A phenylalanine projected from a helical stretch of archease, a protein taken here from Actinomycetota, with strands and a loop making up the rest of the surrounding site. A nanobody directed at this site was varied in successive steps, with a script choosing the replacements and each variant compared with the working design, the best obtained up to that point. All structures and binding effects described here came from computation rather than measurement.

Target sequence, possibly a single domain of the protein: MIRYEAIEHTADAGIRAYGSSLAGVFENCALGMMSLMIEAEGVEQRERVRIEAGGIDLEALLVAWLSEILFRVEAEGWAFGDFQVDEISDTSVSGSGIGERLDPEKHGVKMEIKAATYHMLEVGEKDGHWSAQVIFDV

Starting nanobody sequence: EVQLVESGGGQVETGGSLRLSCQASGSISSFYAMAWFRQRPGKEREFVATIMNYGDIPTYGSSVKGRFTISRDNAKSTVYLQMNSLKPEDTAVYYCYAYGDSGGSWGQGTQVTVSS

Co-folded model of the target and the binder:
Amino acid sequence: MIRYEAIEHTADAGIRAYGSSLAGVFENCALGMMSLMIEAEGVEQRERVRIEAGGIDLEALLVAWLSEILFRVEAEGWAFGDFQVDEISDTSVSGSGIGERLDPEKHGVKMEIKAATYHMLEVGEKDGHWSAQVIFDV
Amino acid sequence: EVQLVESGGGQVETGGSLRLSCQASGSISSFYAMAWFRQRPGKEREFVATIMNYGDIPTYGSSVKGRFTISRDNAKSTVYLQMNSLKPEDTAVYYCYAYGDSGGSWGQGTQVTVSS
């Protein structure tokens, strides 16, 4: 099963992610976001960073989850190559990003993402398969 | 666009304390994170402290951990930075930063000067 794919949207970028569980699609959407920003395969899994988020529904929760990660990358200088969701409900998520401090020469910066948006935002399950779609402001 | 206005900067002797405030033009409960950064003379802007909206989880830069405390008051739409045991190296312009659905917004900064 593919974990995610990039989507085009005018002057912005997006990800459509897939998973066999809600936790999985959140992990894969976060990994997709990182792969738009850097060469995520080159990130060594040295440290684990705790990430927790809440929202009033699944869509708000996904945006909050991605926004917390994006903040850690942009403000605190992290590069993440993997994510693990430990607990998730319709309104809360706790987990970790796994990676190291960002090194632009090592990690290959691709683009800057300003925000995860609600535009064309989707989170849902059909026939046991989860998918999510997010458009980023770049 | 949200407006952020810092206050509380000034001059203080080594070992002294200051409390910075950052008042937002709207509710701060709608942001994912609020933070303080600083720019020391001749240096790049650097991370000082964050407070995450969910769970009020603070993080601190290594040079200020144990001396500075970030907090917020949602009712006043205000984030604070309590700075204790100040050192000359803490001399900088301190910036408030808010990160929300539209990305990040910066305040204009407040000067902190720590004399020897």

Residues were numbered sequentially along each chain, not by an antibody convention. In the starting model, the target's phenylalanine, Phe71, was surrounded by the binder's Ala33 in CDR1, Thr50 and Met52 in CDR2, and Tyr97 and Tyr99 in CDR3. The binder's framework residues Phe37 and Phe47 rested on the target's Ala75 and Glu76, respectively, while Tyr54 and Ile57 of CDR2 reached a target strand at Glu52.

The first step introduced p.Gly55Arg into CDR2, and modeling suggested that it greatly loosened binding. The glycine had made no consistent contact with the target, and the arginine variant could not be placed with confidence. No lost contact accounted for the result, and the starting sequence remained the working design.

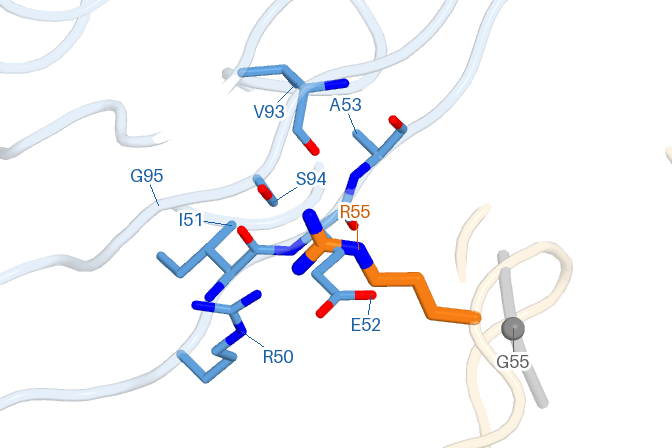
The p.Gly55Arg variant overlaid on the earlier pose near the target's Arg50, Glu52 and Ala53, with the old side chain gray, the new one orange and target residues blue. These views use one predicted model apiece and draw its polar contacts as dashes; some don't hold up in repeat predictions, and the text doesn't count them.

The replacement p.Thr50Ser, also in CDR2, was predicted to favor binding. Like the threonine, the serine lay against the target's Phe71 and formed a hydrogen bond with its Glu76. Serine retains the hydroxyl while shedding a methyl group, which may have eased the fit beside the aromatic ring, although the contacts themselves showed no difference. Ser50 was carried forward.

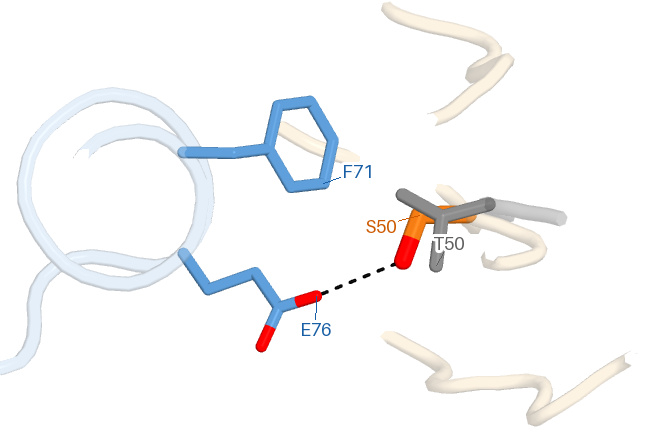
The p.Thr50Ser replacement beside the target's Phe71 and Glu76.

In the computed complex, a variant combining p.Tyr32Met and p.Ser50Leu bound far less favorably than the working design. Tyr32 of CDR1 had covered Ala64 and Ser67 on the target helix, and Ser50 had supplied the hydrogen bond to Glu76. Methionine lacks a flat ring, and leucine adds bulk without a hydroxyl. Either change could have explained why no reliable binding arrangement emerged, and both were discarded.

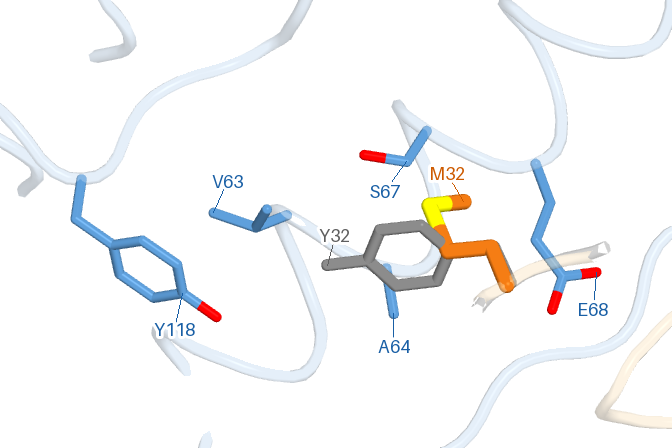
The p.Tyr32Met replacement overlaid on the earlier pose near the target's Ala64, Ser67 and Glu68.

For p.Tyr32Ser together with p.Tyr54Thr, the prediction was a much weaker affinity. The binder's Tyr32 had rested on the helix, while its Tyr54 had spread over the target's Glu52, Ala53 and Gly54. Small residues such as alanine and glycine leave shallow surfaces that an aromatic ring can cover, and short polar side chains probably could not do the same. The variant had no dependable pose, the two effects could not be separated, and both tyrosines stayed.

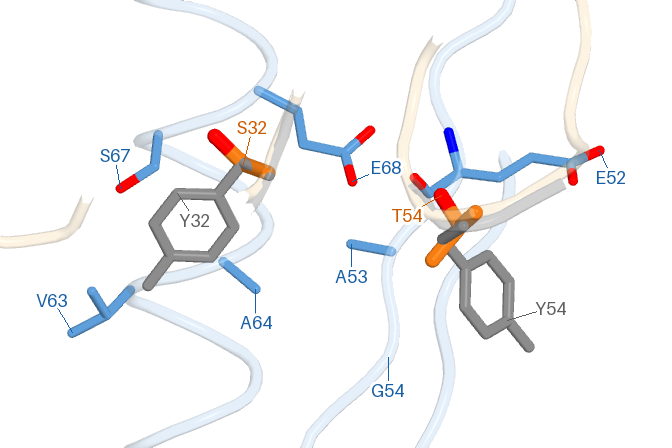
The p.Tyr32Ser and p.Tyr54Thr replacements overlaid on the earlier pose, with the target's Glu52 to Gly54, Ala64 and Ser67.

Modeling indicated that p.Tyr99Asp, in CDR3, loosened binding severely. In the working design, the tyrosine leaned on the target's Ser67 and Phe71, whereas the aspartate variant found no convincing position on the target. Exchanging a ring for a short carboxylate presumably removed packing surface and put a charge where it would be costly to bury. The replacement was rejected.

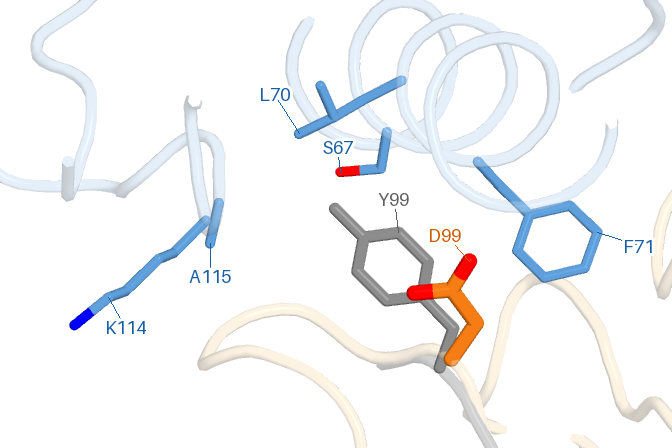
The p.Tyr99Asp variant overlaid on the earlier pose near the target's Ser67, Leu70 and Phe71.

The next step returned to p.Gly55Arg, now alongside Ser50, and it was predicted to favor binding. Where the glycine had only grazed the target's Glu52, the arginine lay along it and formed a salt bridge, a plausible source of the gain. Elsewhere, the binder's Tyr99 gained contact with Leu70, and its Met52 lost contact with Glu68. Only the residue at binder position 50 distinguished this variant from that of the first step, and the contacts did not explain the reversal, which could have reflected either the sequence background or uncertainty in the prediction. Arg55 joined the working design.

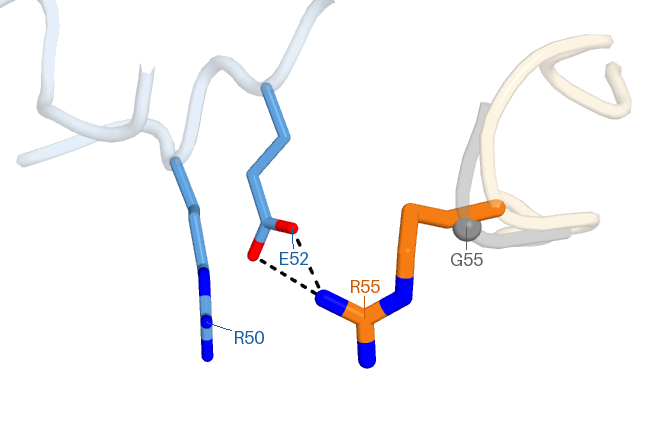
The p.Gly55Arg replacement with the target's Arg50 and Glu52.

The p.Ser50Asp variant was computed to bind much less favorably than the working design. Serine had been able to donate a hydrogen bond to the target's Glu76, whereas aspartate would bring a second negative charge up to that glutamate and against Phe71. Repulsion was therefore a likely reason that the complex could not be modeled with confidence, and Ser50 was retained.

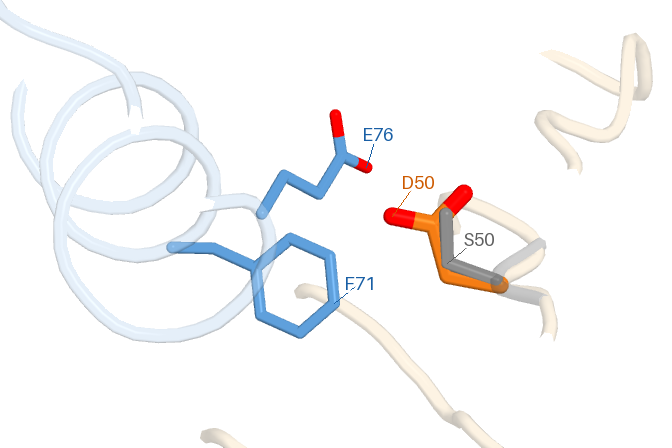
The p.Ser50Asp variant overlaid on the earlier pose beside the target's Phe71 and Glu76.

With p.Met52Leu and p.Tyr97Leu introduced together, predicted affinity fell sharply. The binder's Met52 had lain across the target's Phe71 and Arg72, and Tyr97 had also pressed on Phe71. Leucine is hydrophobic, but it is branched where methionine is flexible and lacks the reach of tyrosine, so shape may have mattered more than hydrophobicity. The resulting pose was unreliable, neither replacement could be singled out, and neither was kept.

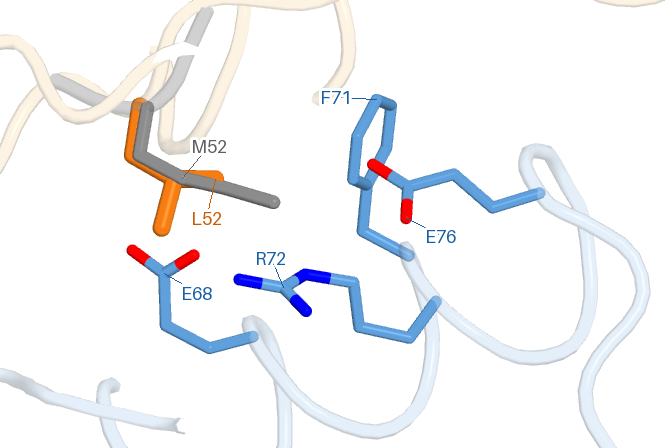
The p.Met52Leu replacement with the target's Glu68, Phe71, Arg72 and Glu76.

The calculations suggested that p.Arg55Ile made binding far looser. Arginine had provided both packing and a salt bridge at the target's Glu52, and the isoleucine variant had no well-defined placement. Loss of the charge could not be the whole explanation, since glycine had been tolerated here. A side chain branched close to the backbone may also have suited the CDR2 loop poorly. Arg55 remained.

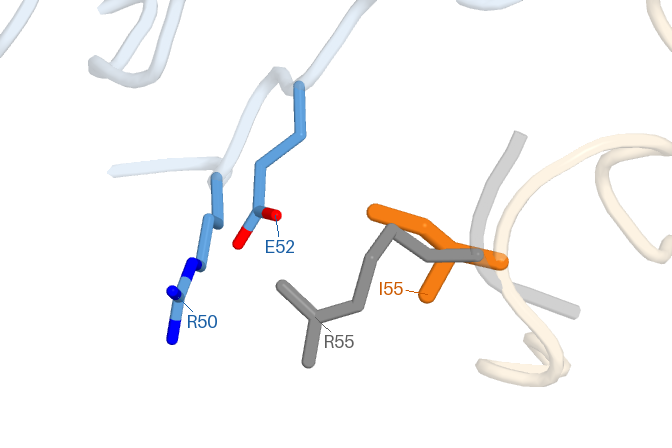
The p.Arg55Ile variant overlaid on the earlier pose near the target's Arg50 and Glu52.

The pairing of p.Ser50Asn with p.Tyr54Leu in CDR2 was predicted to disfavor binding strongly. Asparagine can form hydrogen bonds, but it is larger than the serine that had fitted between the target's Phe71 and Glu76. Leucine, in turn, offered less surface than tyrosine to the strand from Glu52 to Gly54. With no trustworthy pose to examine, both explanations remained tentative, and the working design was unchanged.

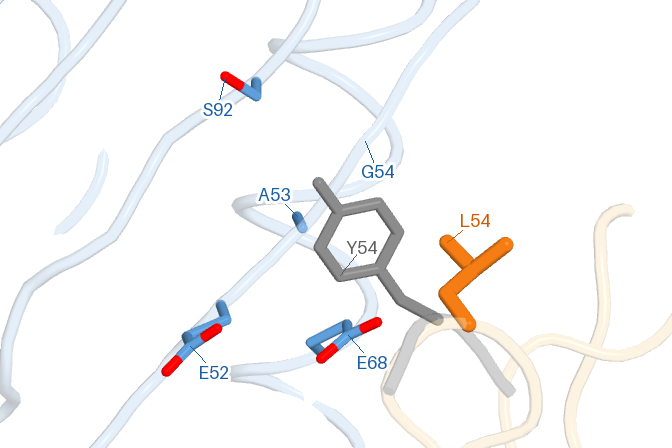
The p.Tyr54Leu replacement overlaid on the earlier pose near the target's Glu52, Ala53 and Gly54.

In the model, the p.Tyr97Thr variant bound far less favorably than the working design. The CDR3 tyrosine had rested against the target's Phe71, and with threonine in its place the binder could not be positioned reliably. As a lone replacement, it gave direct support to the role of Tyr97, whose ring probably helped enclose the phenylalanine in a way that a short side chain could not. The tyrosine was kept.

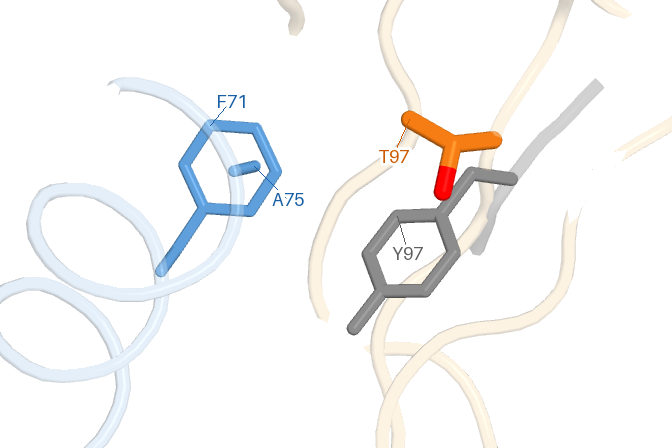
The p.Tyr97Thr replacement with the target's Phe71 and Ala75.

For p.Ser50Arg, the computed affinity was much weaker. Arginine might in principle have paired with the target's Glu76, to which the serine had been hydrogen bonded, but no credible complex was obtained. The likeliest inference was that the space beside Phe71 could not hold so long a side chain, however suitable its charge. Ser50 stayed in place.

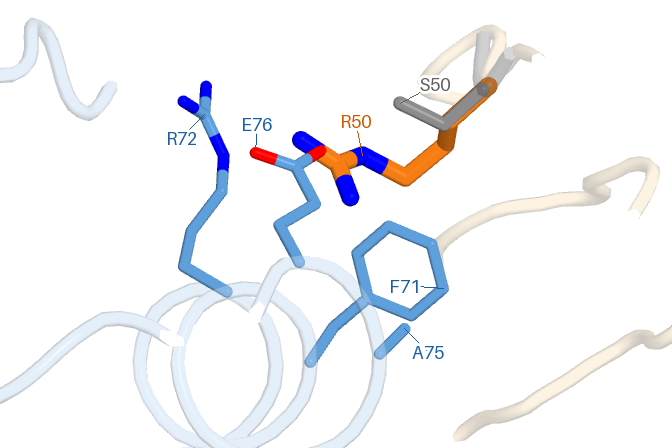
The p.Ser50Arg variant overlaid on the earlier pose among the target's Phe71, Arg72, Ala75 and Glu76.

The modeled complex suggested that p.Tyr54Leu combined with p.Tyr97Met loosened binding substantially. The binder's Leu54 still met the target's Glu52 and Ala53 but no longer reached Gly54, and Met97 maintained contact with Phe71. The unaltered Tyr99 lost both its packing on Leu70 and its hydrogen bond to the backbone of the target's Lys114. The interface thus appeared to have thinned beyond the replaced positions, although neither change could be held responsible alone. Both were set aside.

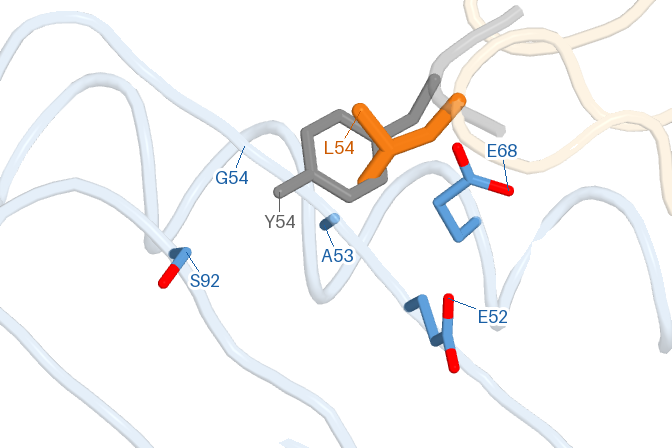
The p.Tyr54Leu replacement with the target's Glu52, Ala53 and Gly54.

Together, p.Pro58Thr in CDR2 and p.Tyr99Phe in CDR3 were predicted to favor binding. Neither proline nor threonine at position 58 made lasting contact with the target. Phe99 preserved the packing on Ser67, Leu70 and Phe71 but, lacking a hydroxyl, gave up the hydrogen bond to Lys114. Arg55 also ceased to pack against Glu52, while keeping its salt bridge. These contacts did not explain the gain, which might have come from a less polar ring or from a backbone freed of proline. Both replacements were carried forward, with the credit unassigned.

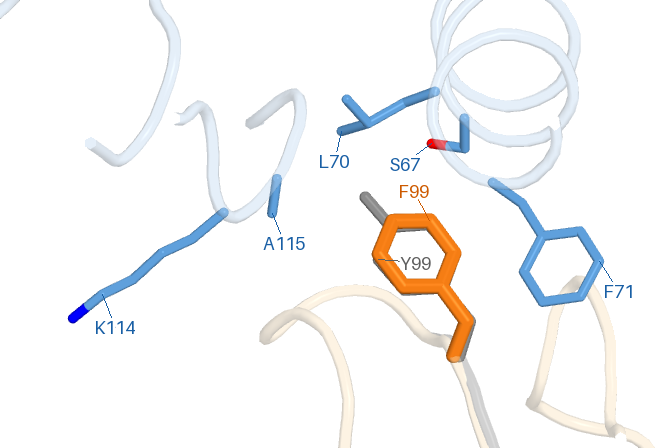
The p.Tyr99Phe replacement with the target's Ser67, Leu70, Phe71 and Lys114.

The p.Ser50Thr variant, which restored the starting residue, was computed to bind less favorably than the working design. Contact with the target's Phe71 and the hydrogen bond to Glu76 both persisted. Serine had now been preferred over threonine in two backgrounds, consistent with a modest steric cost for the extra methyl group, and it was retained.

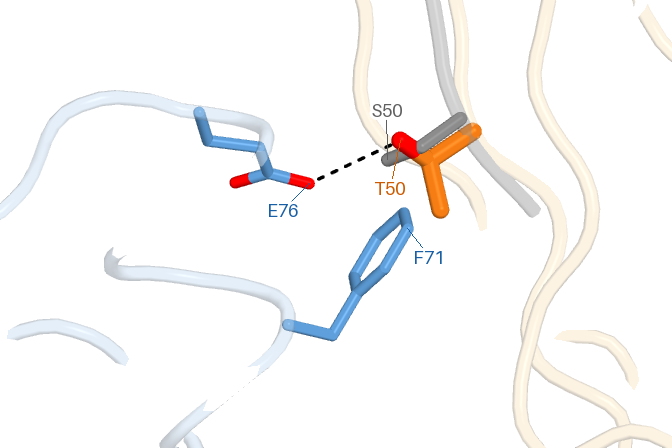
The p.Ser50Thr replacement beside the target's Phe71 and Glu76.

With p.Asp101Glu and p.Ser102Ala in CDR3, predicted affinity stayed about the same. Before and after the change, position 101 merely brushed the target's Ala115, Ala116 and Tyr118, and position 102 only skimmed Ala115. Conservative replacements at this margin probably had little to gain or lose, and the pair was not adopted.

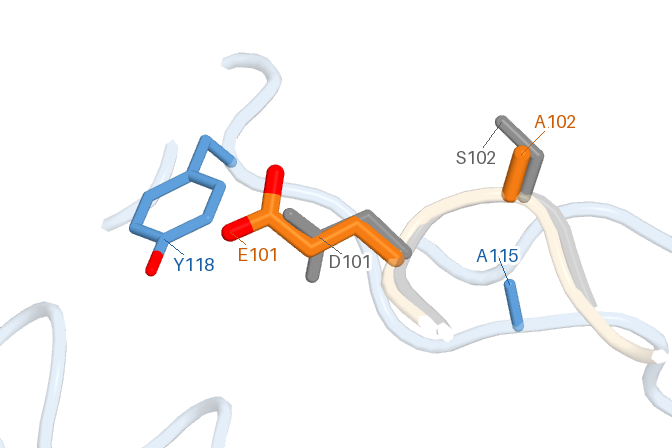
The p.Asp101Glu and p.Ser102Ala replacements near the target's Ala115 and Tyr118.

The best design overall therefore carried p.Thr50Ser, p.Gly55Arg, p.Pro58Thr and p.Tyr99Phe. It was predicted to bind far better than the starting nanobody, and its interface was modeled with confidence.

Final nanobody sequence: EVQLVESGGGQVETGGSLRLSCQASGSISSFYAMAWFRQRPGKEREFVASIMNYRDITTYGSSVKGRFTISRDNAKSTVYLQMNSLKPEDTAVYYCYAFGDSGGSWGQGTQVTVSS

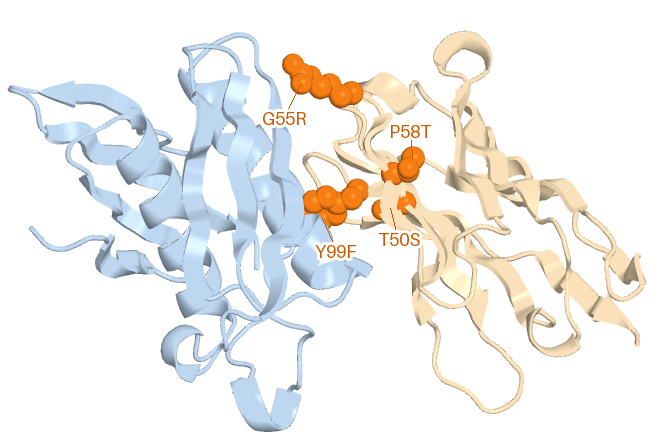
The final complex, with the target pale blue, the binder pale orange and side chains that differ from the start shown as orange spheres.

Taken together, the predictions favored a binder that closely enclosed the target's Phe71, using small side chains at Ala33, Ala35 and Ser50, flexible Met52, and the rings of Tyr97 and Phe99. Binder position 50 was best served by a small, neutral hydroxyl side chain able to reach the target's Glu76. At position 99, the ring appeared to matter more than the tyrosine hydroxyl. Around this core, the favored designs kept Tyr32 on the helix and Tyr54 on the strand, although these residues and Met52 were varied only in pairs. Arg55 offered a salt bridge to the target's Glu52, with a benefit seen only alongside Ser50. The changes to avoid, according to the models, were bulk or charge at position 50, isoleucine at 55, and short polar or acidic side chains in place of the aromatic rings at 97 and 99.